The target is a DUF4878 domain-containing protein, or possibly one domain of it. Its site combines a largely hydrophobic helical surface with neighboring strands and loops that carry several charged residues.

Target sequence: MKHLVICSLVLLFISCSQTKNLSPAETATIVAKSFFTKDEPVLKKHTTAEGYSSLITVQNMMPDSDKVIEVEILDEAIDKEIAWVKYKTTYDGKPGVFKLVKDNGQWMVTSKGPRERGPF

The binder is a nanobody, starting from this sequence: ELQLVESGGGLVQAGGSLTVSCAASGRTSSINIMGWSRQAPGKERELVAVIWSDGSTKYADTVKGRFTISRDNAKNTLYLQMNSLKPEDTAMYYCAANLPGDPAGVYWGQGTQVTVSG

This is the structural model for those sequences.
């Protein structure tokens, strides 16, 4: 019966880790998908206040689309508490770049400065 | 790099007209959407008008019938013609541009102040 106890503890740790410690790439995937599908509760959960405000402004400018949205991660760069993720979606197939910051142990998409392009 | 520079703001009496302009320079070939937003003191920034690359437009309800957005692609210049101005139109007016596929990459200008007196 010791194997059943070990399996239960491992499952609990894996579940807690995945809930709290999404990677920058996983966070960017959630944000890109929620942005293009207009899932605002999910978008807000994974963005800083500044990031959410900026993305909602852009979302209101975008034409409607009925495409199925899939996200492809093209590159990821992590430097301490800052990360950059390059991606594309089936929306138009053109690359986008998110800046992320780590806030209270969780990666969050935030706003970029006007000249801030990332490492790509 | 894409740069946006607004101009044409100023002081105008209520009922008057004003045109603000936004000159785009740099990497302008990929701009799909341009627009005007405004921010009054103590208020959140609000969308005023949008023009898409196909020439279609969208306006906030508060400015419909009074404001006209247009774009001169040859000059890479965006315009906002503002007629029948009201004191509540007083705000900093910001030009915005978005690249396709990069929603986090909204380019903003520095803004131009419009003040409507009376």

Numbering runs sequentially along each chain rather than following an antibody scheme. Structures and effects on binding alike are computed, so treat them as plausible guesses rather than measurements. Each candidate makes one change to the incumbent, the best design so far, and is compared with it.

## Candidate 1

Q: In the binder's CDR3, P103 rests against target F35, F36 and L55. What does P to L at position 103 do?

A: It is predicted to boost binding greatly and becomes the incumbent. Leucine contacts target A32, F35, F36, M62, Y87 and F98, and its backbone hydrogen-bonds to Y87. It probably fills this aromatic pocket better, while supplying the backbone NH that proline lacks.

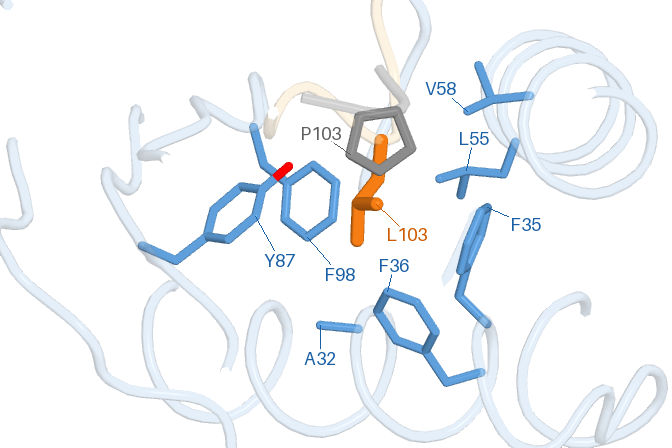
P to L at position 103, with the old side chain gray, the new one orange, and target residues including F35, F36 and Y87 blue. Throughout, dashed lines are the polar contacts of just the one model drawn; a bond that most other predictions lack is treated as absent in the text.

## Candidate 2

Q: The backbone of binder G101 hydrogen-bonds to target Y87 and D92. How does G to T at position 101 fare?

A: The predicted effect is strongly negative. Threonine touches target K94 and P95 and bonds to the P95 backbone, but the D92 bond disappears. The new contacts apparently cannot compensate.

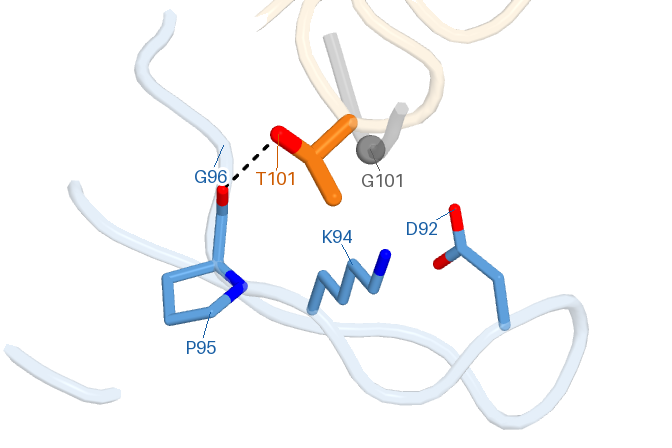
G to T at position 101, beside target D92, K94 and P95.

## Candidate 3

Q: What about G to W at position 101, giving that same hydrogen-bonding glycine an aromatic side chain?

A: This is computed to be highly unfavorable. Tryptophan also meets target K94 and P95 and loses the D92 bond, suggesting that a side chain displaces the loop.

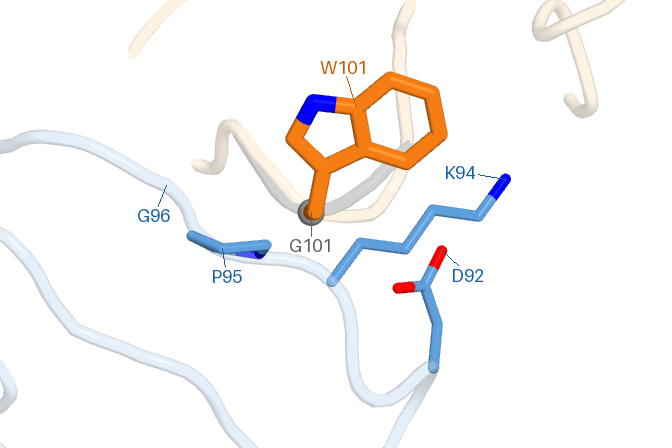
G to W at position 101, beside target D92, K94 and P95.

## Candidate 4

Q: And G to E at position 101, placing a charge there?

A: Binding is predicted to diminish sharply. A backbone bond to target V97 replaces those to Y87 and D92, and binder L103 loses its own Y87 bond. Repulsion from D92 may contribute to the rearrangement.

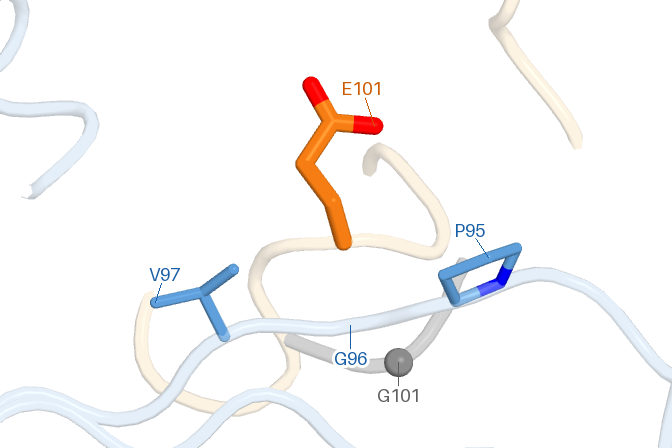
G to E at position 101, with the old binder overlaid on the new pose near target P95, G96 and V97.

## Candidate 5

Q: Binder L103 sits in the target's aromatic pocket. What follows from L to I at position 103?

A: The predicted effect is negative. Isoleucine gains target L55 but stops packing against A32, M62 and Y87. Branching nearer the backbone probably suits the pocket less well.

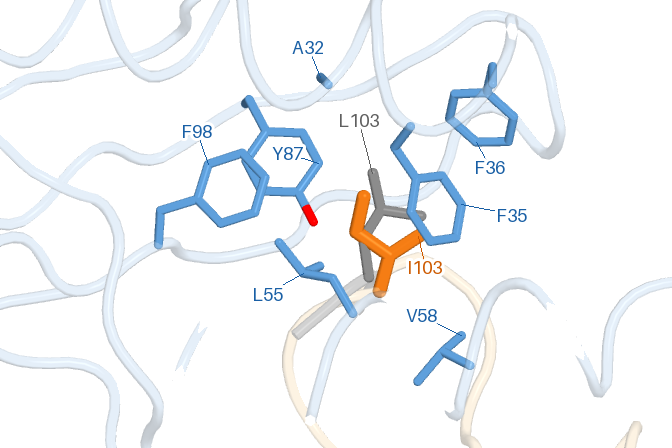
L to I at position 103, among target A32, F35, F36, L55 and Y87.

## Candidate 6

Q: Binder G101 still bonds to target Y87 and D92. What happens with G to P at position 101?

A: It is computed to be very unfavorable. Proline touches target P95 and G96 but makes neither bond. Every replacement loses the D92 bond, which may require glycine's smallness or flexibility.

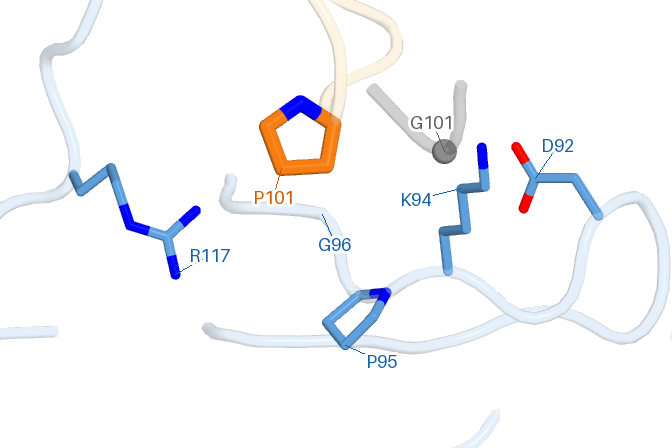
G to P at position 101, near target D92, P95 and G96.

## Candidate 7

Q: Further along CDR3, V106 contacts target T57. How does V to K at position 106 compare?

A: It is predicted to diminish binding. Lysine exchanges that contact for a backbone bond with target K112, while binder L47, P100 and L103 each lose some packing. These scattered losses may outweigh the bond.

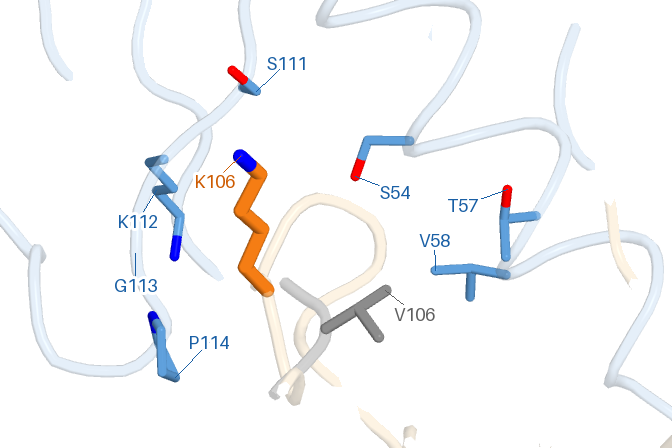
V to K at position 106, near target T57 and K112.

## Candidate 8

Q: Binder Y107, in CDR3, lies against target P114. What does Y to M at position 107 bring?

A: The predicted effect is neutral, so tyrosine stays. Methionine also touches P114, suggesting that this contact needs no aromatic ring.

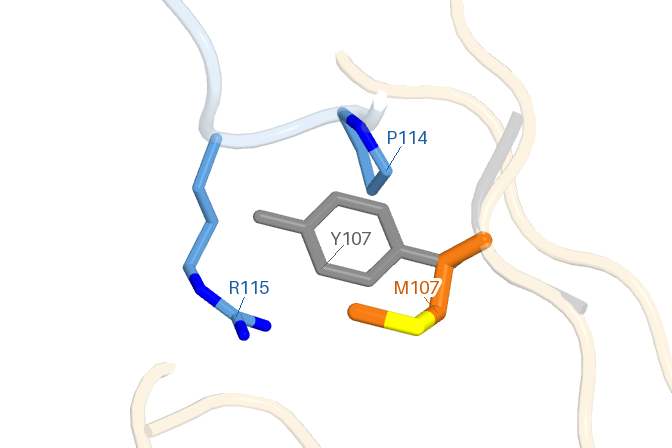
Y to M at position 107, beside target P114 and R115.

## Candidate 9

Q: In CDR2, binder V50 touches target M61. What is the effect of V to W at position 50?

A: The change is computed to be strongly unfavorable. Tryptophan still touches M61, so the contacts offer little explanation, though its bulk may crowd the interface.

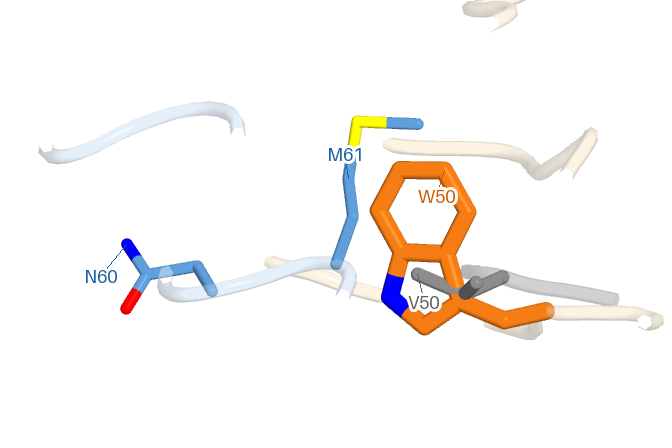
V to W at position 50, beside target N60 and M61.

## Candidate 10

Q: Binder N98, in CDR3, only grazes target V58 and M61. What comes of N to Q at position 98?

A: Predicted binding is essentially unchanged, and the incumbent stays. The longer glutamine reaches target V58, while binder E1 loses its salt bridge to target R115, perhaps an even trade.

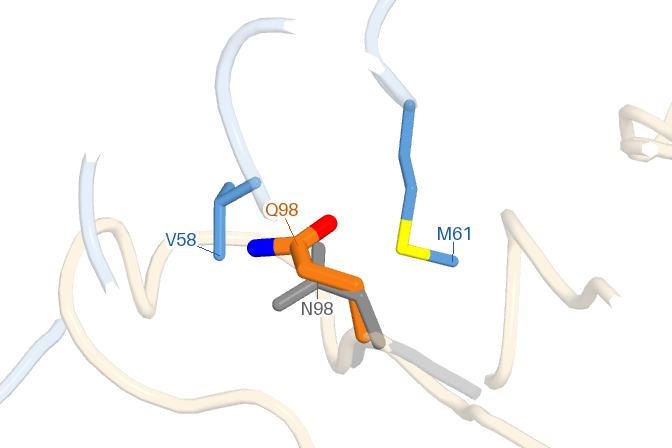
N to Q at position 98, near target V58 and M61.

## Candidate 11

Q: Binder D102, in CDR3, forms a salt bridge with target K112. How does D to E at position 102 fare?

A: The predicted effect is positive, making this the incumbent. Glutamate pairs with both target K112 and R117, probably through its longer reach. Binder N98 and A104 also gain contacts with target V58 and L55, respectively.

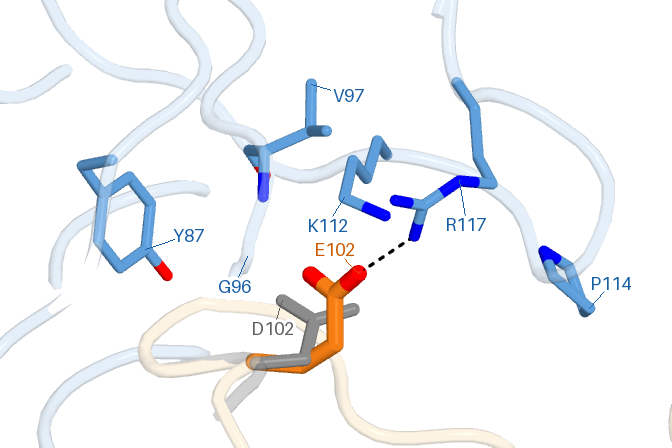
D to E at position 102, near target K112 and R117.

## Candidate 12

Q: Binder K58, in CDR2, hydrogen-bonds to the backbone of target N60. What does K to R at position 58 do?

A: It is computed to be about neutral and is not kept. Arginine bonds to the backbones of target N60 and M62, but an added hydrogen bond may merely replace one with water.

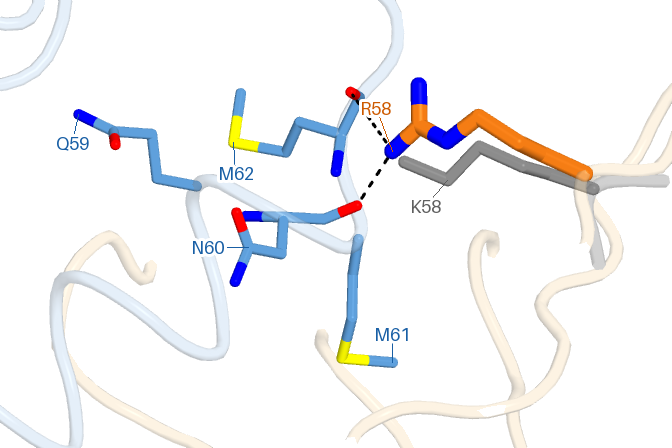
K to R at position 58, beside target N60 and M62.

## Candidate 13

Q: Binder Y107 still contacts target P114. What about Y to L at position 107?

A: Predicted binding holds steady, and tyrosine remains. Leucine preserves the P114 contact amid some shifts elsewhere, so several hydrophobic shapes seem adequate here.

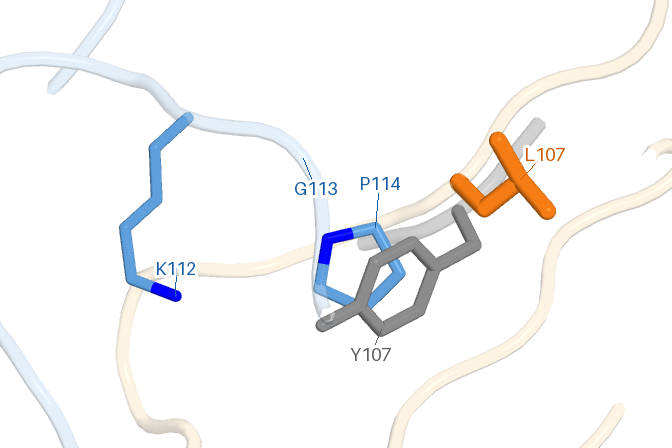
Y to L at position 107, near target K112, G113 and P114.

## Candidate 14

Q: Binder G105, in CDR3, lightly brushes target V58. What happens with G to P at position 105?

A: It is predicted to diminish binding greatly. Proline settles against V58, but binder I33 loses target M62, and binder L47 and K58 lose target N60. A stiffened loop may shift the whole nanobody.

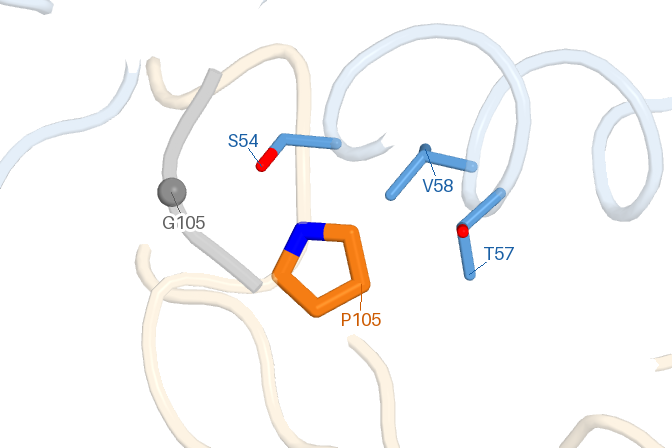
G to P at position 105, with the old binder overlaid on the new pose near target S54, T57 and V58.

## Candidate 15

Q: Binder V50 rests on target M61. How does V to M at position 50 compare?

A: The predicted effect is negative. Methionine touches target N60 and M61, but binder K58 loses its bond to N60. As with tryptophan, the side chain may be too large.

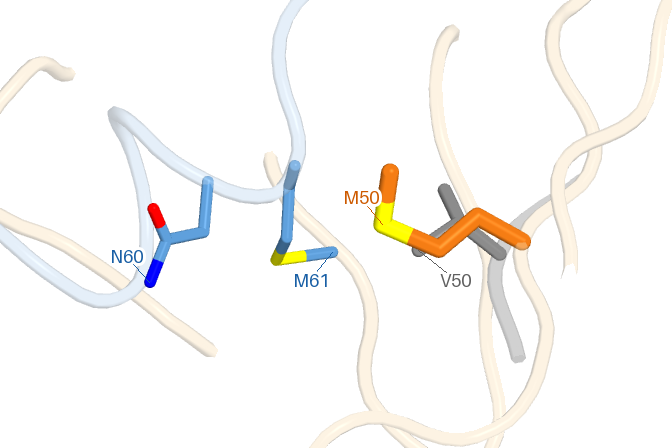
V to M at position 50, beside target N60 and M61.

## Candidate 16

Q: In CDR1, binder I33 contacts target M61 and M62. What follows from I to Q at position 33?

A: This is computed to be unfavorable. Glutamine retains only M61, and its polar amide is probably a poorer partner for methionines.

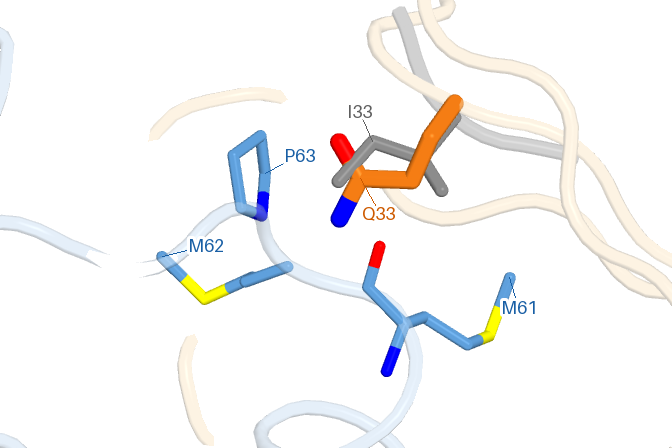
I to Q at position 33, near target M61, M62 and P63.

## Candidate 17

Q: Binder G105 makes only glancing contact with target V58. What does G to N at position 105 bring?

A: It is predicted to boost binding and becomes the incumbent. Asparagine lies against target K112, although binder E102 loses its bridge to target R117 and binder Y107 leaves target P114. The new packing may help, but the contacts do not fully explain the gain.

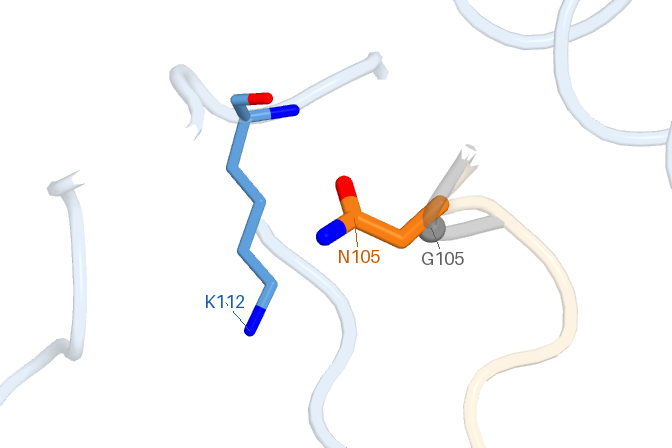
G to N at position 105, beside target K112.

## Candidate 18

Q: Binder E102 retains its salt bridge to target K112. What is the effect of E to L at position 102?

A: The predicted effect is negative, so glutamate stays. Leucine touches target G96 but cannot pair with the lysine's charge, which likely accounts for the loss.

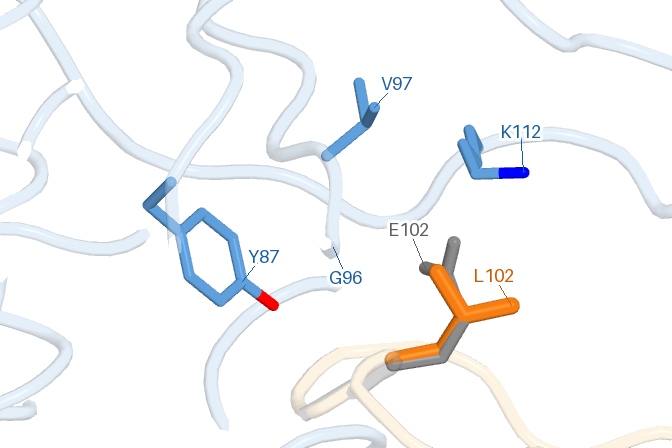
E to L at position 102, near target G96 and K112.

## What the predictions favor

The best design is candidate 17, which combines P to L at position 103, D to E at position 102 and G to N at position 105. It is predicted to bind far better than the start, with a confidently modelled interface.

Final sequence: ELQLVESGGGLVQAGGSLTVSCAASGRTSSINIMGWSRQAPGKERELVAVIWSDGSTKYADTVKGRFTISRDNAKNTLYLQMNSLKPEDTAMYYCAANLPGELANVYWGQGTQVTVSG

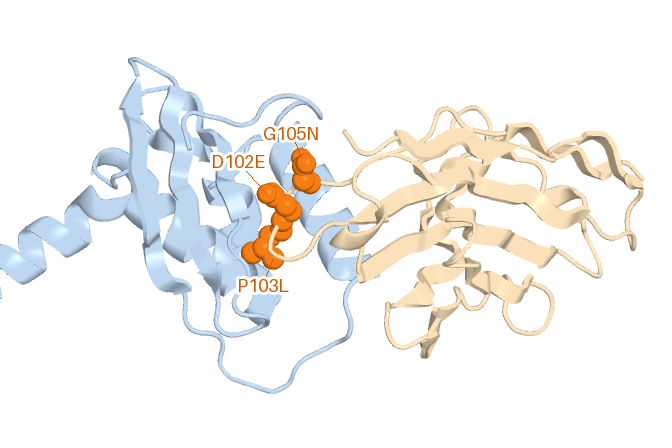
The final complex, with the target pale blue, the binder pale orange and the changed side chains as orange spheres.

The predictions favor a CDR3 anchored by leucine at 103 in the pocket around target F35, F36, Y87 and F98. Beside it, they favor glycine at 101 for backbone bonds to target Y87 and D92, with glutamate at 102 and asparagine at 105 engaging target K112.

Around target M61, they favor hydrophobic isoleucine at binder position 33 and compact valine at 50. Binder W52 also contacts this patch, though no candidate tests it. There is more freedom at binder 107 (tyrosine, methionine or leucine), 98 (asparagine or glutamine) and 58 (lysine or arginine).

The predictions argue most strongly against replacing binder G101, or placing proline at 105 or tryptophan at 50. They also disfavor methionine at 50, glutamine at 33, leucine at 102, isoleucine at 103 and lysine at 106.